# A nanobody against a HicA family toxin, one variant at a time

Our target is a HicA family toxin of a type II toxin-antitoxin system, from Bacteroidaceae.

Target sequence: MILIFVSLRRGSSVLHNFFVKLLKRKEAGVKYNELERLLKKAGCKLVDDGGRHPTWFSPKTGKHFQTSHHKSEEVKPGTLKSIKRDAGID

Starting nanobody, the binder: QVQLQESGGGLVQAGGSLRLSCAASGTGVSSYDMGWYRQAPGKEREFVATILPNGITYYADSVKGRFTISRDNAKNTVYLQMNSLKPEDTAVYYCAVLPRSIVNGKITEDYWGQGTQVTVSS

Folding the sequences together gives this model.
Amino acid sequence: MILIFVSLRRGSSVLHNFFVKLLKRKEAGVKYNELERLLKKAGCKLVDDGGRHPTWFSPKTGKHFQTSHHKSEEVKPGTLKSIKRDAGID
Amino acid sequence: QVQLQESGGGLVQAGGSLRLSCAASGTGVSSYDMGWYRQAPGKEREFVATILPNGITYYADSVKGRFTISRDNAKNTVYLQMNSLKPEDTAVYYCAVLPRSIVNGKITEDYWGQGTQVTVSS
């Protein structure tokens, strides 16, 4: 059981990184919870979660940008492009 | 439309100081984030410092403790005080106005100045 648990944790970490790489390439069909994984992996910080929209900061670009509290909602493609730009992901 | 004009660049010895200024013109400039970026020859433009309308500041790790960004909203001007300058700080410095991307708003482009050269000699 311990070896299986350790394998699942390591395998989950590898699958997470692969999933993040796939999300980086998508231009549509990304949900806000998936976008948040991209943002965290890119080094972005959530700096305000109490407002109407969550606000993030990218230390790479020096930019602030907003996401949505509706985590399962799809990010519209134009919004996704703008957030990726401001986050420094592409 | 926002227009930006940088000044204060020049040649300085390592360990010296310079103060950059950026005058912005346009309606609503005081409500935007503003920042300084720099680009050395053959390198990508990089973040230096950002200041929010409420005065909160953010810095790149490479300049923390040496550079100070400030703004004067009455004059629509942002400043960069650069102390303890190093040859690695040599670059063209750009002022920027940084409208935020938002979920349900217009996507606005960033506004950039034309740049001012800073050269730090050893």

Every structure and every outcome in this talk is computed by a model; none has been measured in the lab.

## 1. L98V

We begin in the binder's third CDR loop, CDR3, counting residues straight along the chain rather than by an antibody scheme. The substitution is L98V. In the starting design, binder Leu98 packs against target Lys63.

On this prediction, L98V would make binding far weaker. The model finds no placement it trusts, so there are no new contacts to read. Valine is still greasy but shorter, so a likely reason is that it fills less of the space beside Lys63. The starting design remains the running best.

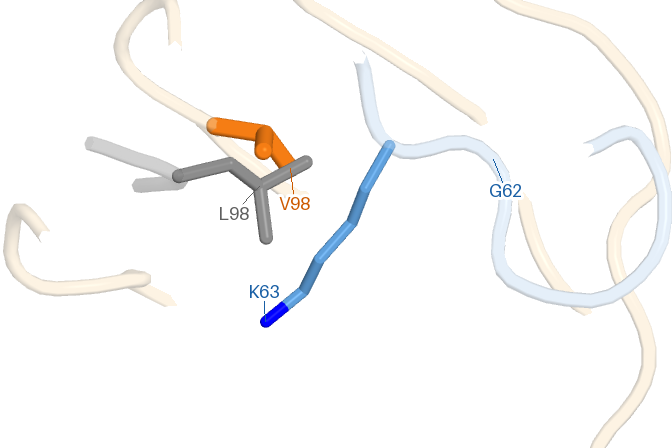
Close-up of L98V with target residues Gly62 and Lys63; the old side chain is gray, the new one orange and the target's residues blue. In every panel, a dashed line is a polar contact in that particular model; the text follows the consensus of the predictions, so the two can differ.

## 2. D33G + L98G

Now two substitutions together. Binder Asp33, in CDR1, makes only slight contact with target His64. Binder Leu98 is the residue we have just met, resting on target Lys63. Both become glycine.

According to the prediction, D33G + L98G makes the binder far worse at holding the target. Again the modelled placement is too uncertain to interpret. Glycine has no side chain to offer at either position, which probably matters, but the pair can't tell us which loss counts more. We keep the starting design.

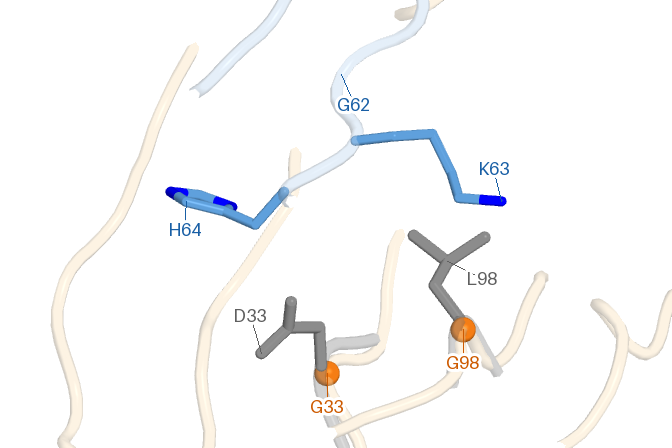
Close-up of D33G and L98G, the variant laid onto the earlier design's pose, with target residues Gly62, Lys63 and His64.

## 3. L98T

Back to position 98 by itself, this time with L98T. The residue being replaced is still the leucine that packs on target Lys63.

With L98T in place, predicted binding to the target is far weaker than for the running best. No reliable pose comes out, so the contacts can't explain the result directly. Threonine is both smaller and more polar than leucine, and my inference is that it makes a poorer partner for the carbon chain of Lys63. The running best doesn't change.

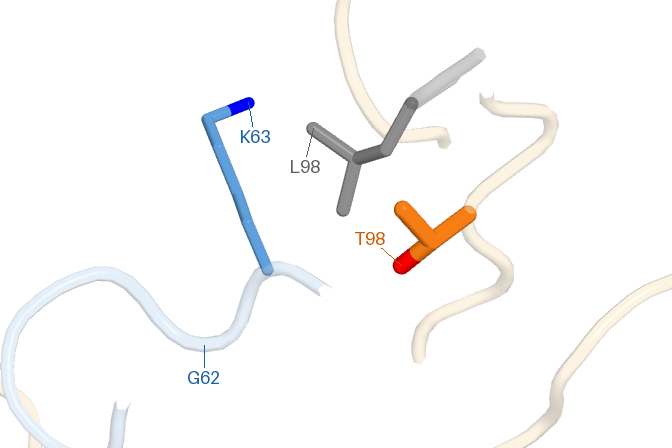
Close-up of L98T with target residues Gly62 and Lys63.

## 4. R100K

Two residues along CDR3 sits binder Arg100, which packs against target His64. The substitution is R100K, one positively charged side chain for another.

On this prediction, R100K would make binding far weaker. Lys100 only grazes His64, and nearby Leu98 loses its packing on target Lys63. Charge alone doesn't seem to be enough here. Arginine's broad, flat end group may simply cover His64 better than lysine's narrow tip. The variant is dropped.

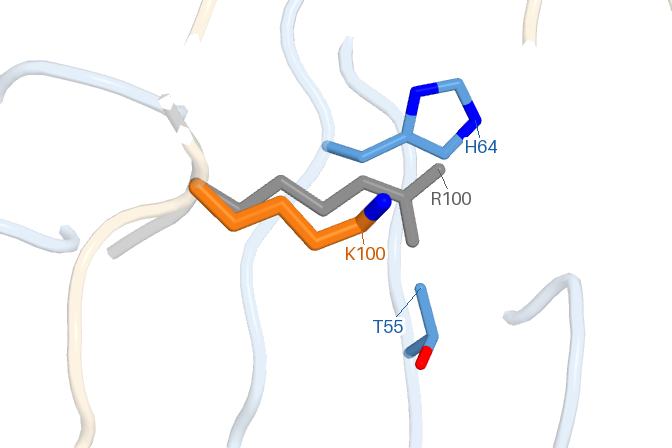
Close-up of R100K with target residues Thr55 and His64.

## 5. T50I + I102L

This variant spans two loops. Binder Thr50, in CDR2, uses its side chain to hydrogen-bond to the backbone of target Gly62. Binder Ile102, in CDR3, lightly touches target Gln66. The substitutions are T50I + I102L.

According to the prediction, T50I + I102L makes the binder far worse at holding the target. The pose can't be trusted. Isoleucine's side chain can't form the hydrogen bond that threonine's does, so T50I is a reasonable suspect, though the pairing leaves that unproven. We carry on from the starting design.

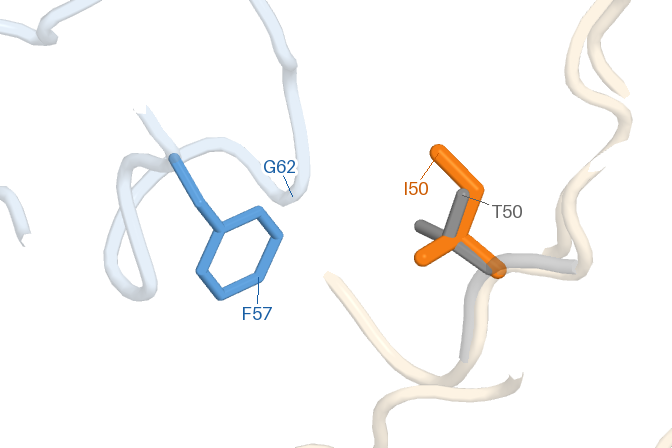
Close-up of T50I, the variant laid onto the earlier design's pose, with target residues Phe57 and Gly62.

## 6. S101G + E109G

Binder Ser101 is a busy CDR3 residue. It pairs backbone to backbone with target Gln66, and its side chain hydrogen-bonds to target Asp86. Binder Glu109, further along the loop, lies loosely near target Arg85. Both become glycine.

With S101G + E109G in place, predicted binding to the target is weaker than for the running best. The binder settles in a different pose: Gly101 now brushes target Lys45, Leu46 and Val47, and Gly109 has no lasting contact. Losing the serine's polar side chain may help to unseat the loop, but E109G changed too. The starting design stands.

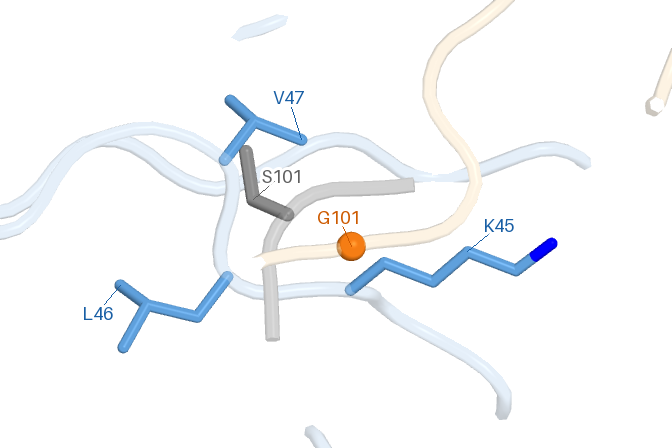
Close-up of S101G, the old binder laid onto the new pose, with target residues Lys45, Leu46 and Val47.

## 7. Y58R + D110S

Binder Tyr58, in CDR2, packs on target Phe57 and His64. Binder Asp110, late in CDR3, forms a salt bridge with target Lys63. The substitutions are Y58R + D110S.

On this prediction, Y58R + D110S would make binding far weaker. The pose shifts, and neither new residue keeps a steady hold on the target. Framework residues suffer as well: Tyr37 loses its hydrogen bond to the backbone of target Thr61, and Phe47 its packing on Thr61 and Gly62. Serine has no charge to pair with Lys63, a plausible part of the loss, but the two changes can't be separated. The running best stays put.

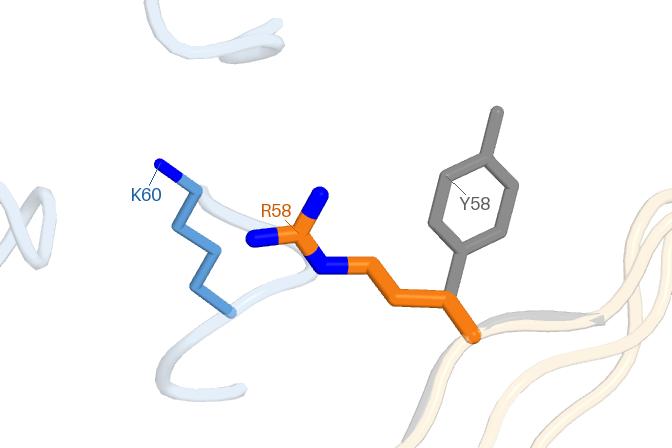
Close-up of Y58R, the old binder laid onto the new pose, with target residue Lys60.

## 8. Y58P

Here position 58 changes alone. The substitution is Y58P, replacing the tyrosine that packs on target Phe57 and His64.

According to the prediction, Y58P makes the binder far worse at holding the target. There is no dependable pose to inspect. Proline lacks tyrosine's aromatic ring, so it probably can't cover Phe57 and His64 in the same way. We still build on the starting design.

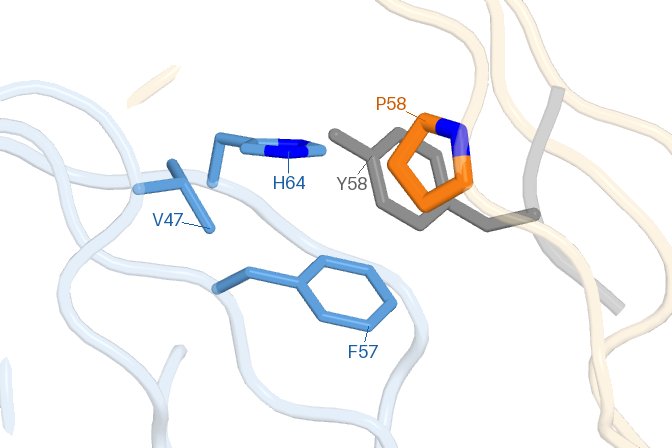
Close-up of Y58P with target residues Val47, Phe57 and His64.

## 9. L52I + V103Y

Next, L52I + V103Y. Binder Leu52, in CDR2, packs on target His64. Binder Val103, in CDR3, packs on target His53, Gln66 and Thr67.

With L52I + V103Y in place, predicted binding to the target is stronger than for the running best. Ile52 only skims His64. Tyr103, however, packs on target Tyr32, His53, Ser68 and Glu73 and hydrogen-bonds to Glu73, while binder Ser101 gains a hydrogen bond to target Ser82. Tyrosine's larger ring and its hydroxyl group likely account for the extra reach, though L52I came along with it. This variant becomes the running best, carrying Ile52 and Tyr103.

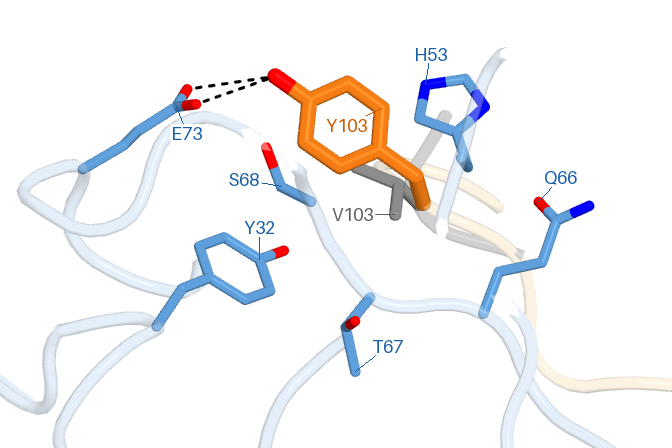
Close-up of V103Y with target residues Tyr32, His53, Gln66, Thr67, Ser68 and Glu73.

## 10. D33T + T50L

We return to two positions already visited. Binder Asp33 lightly touches target His64, and the side chain of binder Thr50 hydrogen-bonds to the backbone of target Gly62. The substitutions are D33T + T50L.

On this prediction, D33T + T50L would make binding far weaker. No pose can be read with confidence. Leucine, like isoleucine before it, can't replace threonine's hydrogen bond, which may be the problem; D33T could also contribute. The running best keeps Asp33 and Thr50.

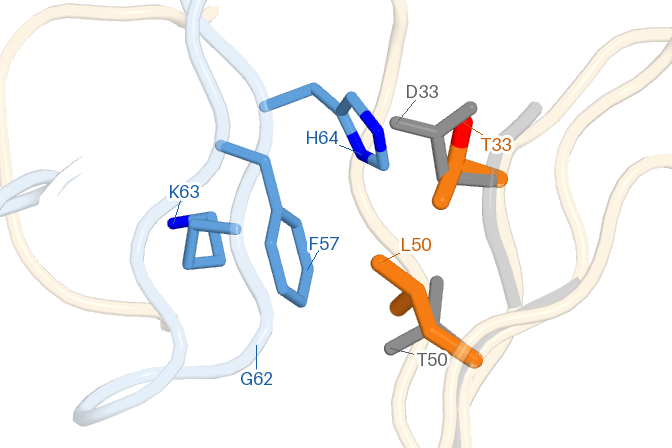
Close-up of D33T and T50L, the variant laid onto the earlier design's pose, with target residues Phe57, Gly62, Lys63 and His64.

## 11. S101T + Y103N

Binder Ser101 now pairs through its backbone with target Gln66 and Asp86, and its side chain bonds to Ser82 and Asp86. Binder Tyr103 packs on target Tyr32, His53, Ser68 and Glu73, with a hydrogen bond to Glu73. The substitutions are S101T + Y103N.

According to the prediction, S101T + Y103N makes the binder worse at holding the target. Thr101 keeps its contact with Ser82 and a hydrogen bond to Asp86, but the backbone pairing with Gln66 is gone. Asn103 has no steady contact. Asparagine is smaller and has no aromatic ring, a likely handicap, though S101T may share the blame. The variant isn't carried forward.

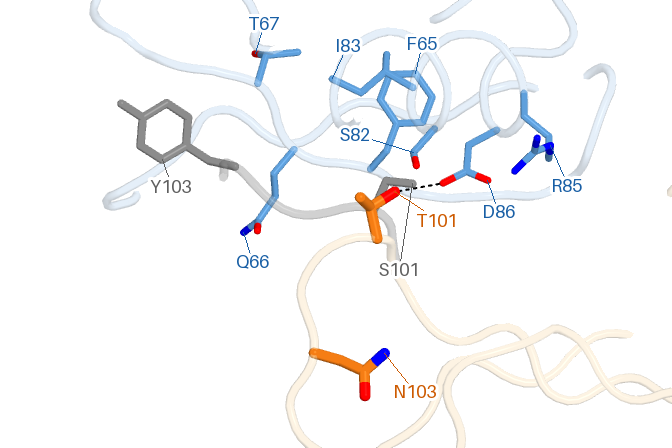
Close-up of S101T and Y103N with target residues Phe65, Gln66, Thr67, Ser82, Ile83, Arg85 and Asp86.

## 12. L98D

Position 98 again, with L98D. Binder Leu98 is still packing on target Lys63.

With L98D in place, predicted binding to the target is far weaker than for the running best. A negative charge beside a lysine might look attractive on paper, yet the model offers no trustworthy pose. Aspartate is short and polar, so it probably can't replace leucine's greasy packing. The running best is unchanged.

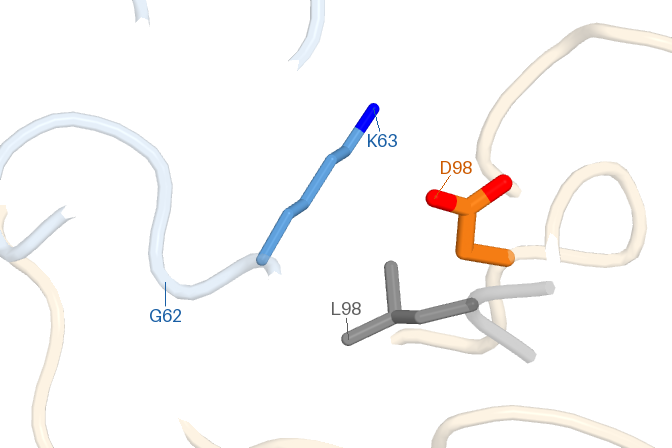
Close-up of L98D with target residues Gly62 and Lys63.

## 13. I102L + I107P

Both substitutions are in CDR3: I102L + I107P. Binder Ile102 packs on target Gln66, and binder Ile107 makes glancing contact with target Gly78, Ser82 and Arg85.

On this prediction, I102L + I107P would make binding stronger. Leu102 still packs on Gln66, and Pro107 now packs on Gly78. Binder Tyr58 gains a hydrogen bond to target His64, and the backbone of binder Thr108 gains one to Ser82. In exchange, Leu98 loses its packing on Lys63 and Ser101 its bond to Ser82. Proline's stiffness may help to hold the loop, but the pair doesn't isolate it. Leu102 and Pro107 join the running best.

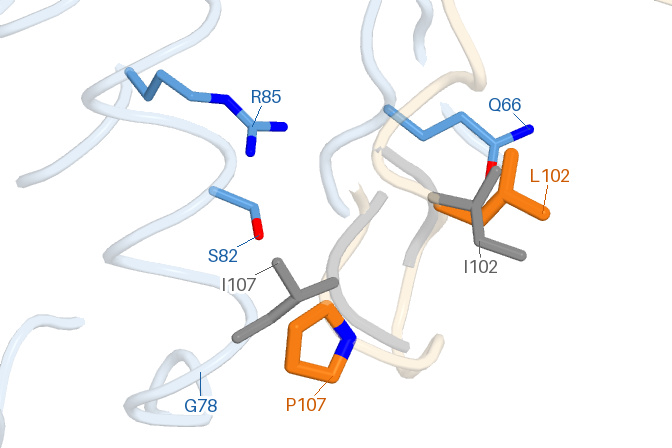
Close-up of I102L and I107P with target residues Gln66, Gly78, Ser82 and Arg85.

## 14. P107L

Now position 107 changes alone, with P107L. Binder Pro107 packs on target Gly78.

According to the prediction, P107L makes the binder worse at holding the target. Leu107 finds no steady contact. Leu98 does regain its packing on Lys63, but Thr50 loses its bond to Gly62, Tyr58 its bond to His64, and Tyr103 its packing on Tyr32. A more flexible residue may let the loop drift. Pro107 stays.

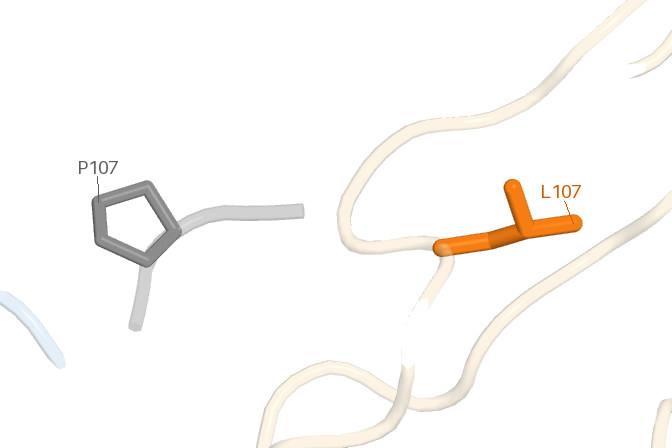
Close-up of P107L, the old binder laid onto the new pose, with no target residue close enough to be drawn.

## 15. Y58V + L98Q

Binder Tyr58 packs on target Phe57 and His64 and hydrogen-bonds to His64. Binder Leu98 currently only brushes target Gly62 and Lys63. The substitutions are Y58V + L98Q.

With Y58V + L98Q in place, predicted binding to the target is far weaker than for the running best. Val58 keeps Phe57 but loses His64, while Gln98 touches the same residues as lightly as Leu98 did. Thr50's bond to Gly62 disappears too. Valine's smaller, ring-free side chain plausibly covers less, but L98Q can't be cleared. The variant is set aside.

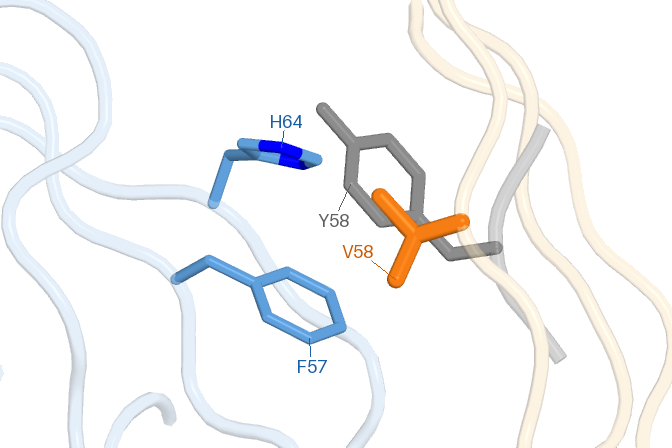
Close-up of Y58V with target residues Phe57 and His64.

## 16. D33Q + Y58F

The substitutions here are D33Q + Y58F. Binder Asp33 just touches target His64; binder Tyr58 packs on Phe57 and His64 and hydrogen-bonds to the latter.

On this prediction, D33Q + Y58F would make binding far weaker. That is awkward, because Gln33 gains packing and hydrogen bonds around Gly62 and His64. Phe58 packs on target Val47 and Phe57 but leaves His64, and Leu102 loses Gln66. Phenylalanine lacks tyrosine's hydroxyl, yet the contacts as a whole don't explain so large a drop. The running best holds.

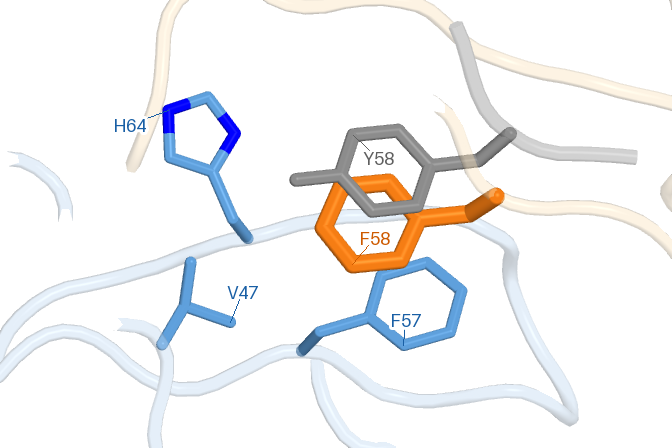
Close-up of Y58F with target residues Val47, Phe57 and His64.

## 17. P99G

A single substitution in CDR3: P99G. Binder Pro99 has no steady contact with the target.

According to the prediction, P99G makes the binder better at holding the target. Gly99 forms a backbone hydrogen bond to target Lys63, Leu98 packs on Lys63 again, and Ser101 bonds to both the side chain and the backbone of Ser82. Some contacts go, including Tyr58's hydrogen bond to His64. Glycine's flexibility probably lets this stretch settle closer to the target. Gly99 enters the running best.

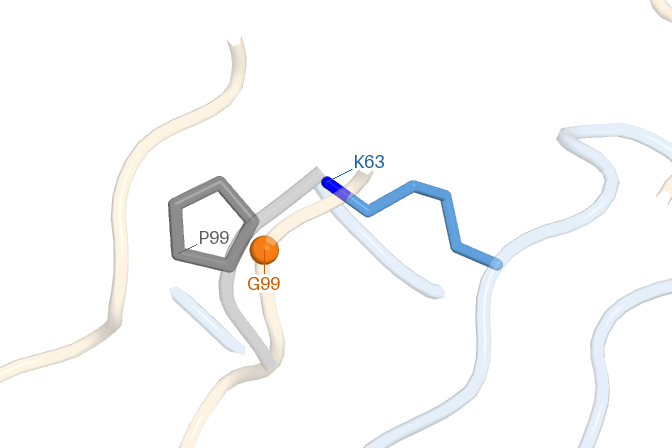
Close-up of P99G with target residue Lys63.

## 18. G28T + P107I

Binder Gly28, in CDR1, has no steady target contact, and binder Pro107 lightly touches target Ser82. The substitutions are G28T + P107I.

With G28T + P107I in place, predicted binding to the target is weaker than for the running best. Thr28 still touches nothing steadily. Ile107 packs on Ser82, but Thr50 loses Gly62, Leu102 loses Gln66 and Tyr103 loses Tyr32. Losing proline's stiffness is a possible cause, with G28T unresolved. The previous running best survives.

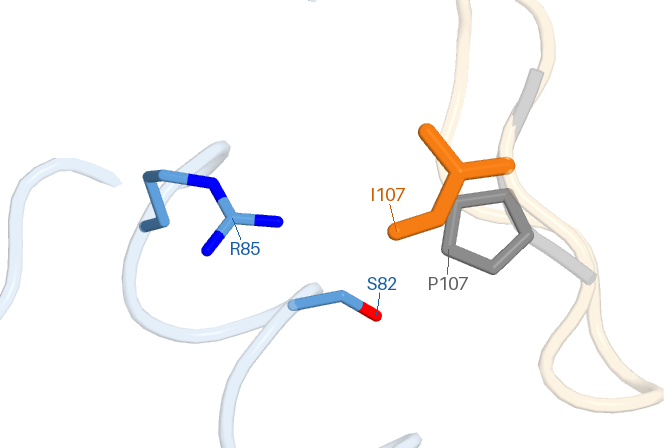
Close-up of P107I with target residues Ser82 and Arg85.

## The design we end with

The overall best is the P99G variant, which also carries L52I, V103Y, I102L and I107P. It is predicted to bind far more strongly than the starting design.

Final nanobody: QVQLQESGGGLVQAGGSLRLSCAASGTGVSSYDMGWYRQAPGKEREFVATIIPNGITYYADSVKGRFTISRDNAKNTVYLQMNSLKPEDTAVYYCAVLGRSLYNGKPTEDYWGQGTQVTVSS

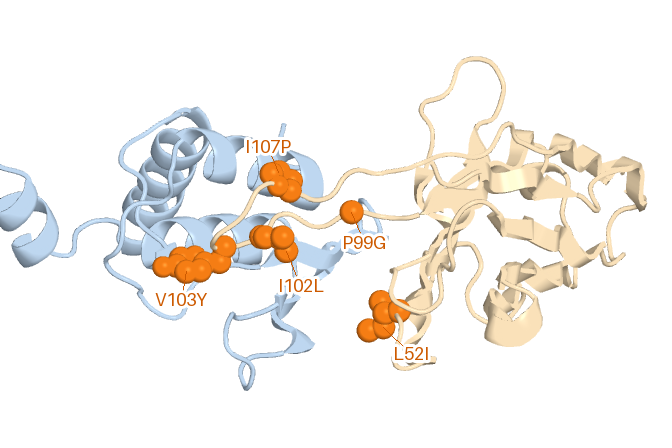
The whole final complex, with the target pale blue, the binder pale orange and the side chains that differ from the start shown as orange spheres.

## What this target wants from a binder

The predictions favor a leucine at binder position 98, facing target Lys63. Valine, threonine and aspartate each fail there alone, so neither greasiness nor charge is enough without leucine's size. Nearby, Asp110 offers Lys63 a salt bridge, and the only variant without it fares far worse, though Y58R changed too.

Around target Phe57 and His64, keep Tyr58. Proline fails alone, and arginine, valine and phenylalanine fail in pairs. Its hydrogen bond to His64 seems dispensable, since the final design lacks it. Keep Arg100 as well: lysine preserves the charge but not the packing. At position 50, a small side chain that can hydrogen-bond to Gly62's backbone looks right, and greasy replacements are best avoided, although both were tested in pairs.

Further along CDR3, Ser101 suits the polar patch of Gln66, Ser82 and Asp86, while a large aromatic with a hydroxyl, Tyr103, suits the pocket lined by Tyr32, His53 and Glu73. The evidence for both comes from paired changes.

Loop shape matters too. Flexible glycine is favored at 99, and proline at 107 over leucine, and probably over isoleucine. Finally, don't simply count contacts: D33Q + Y58F gains several and is still predicted to bind far more weakly.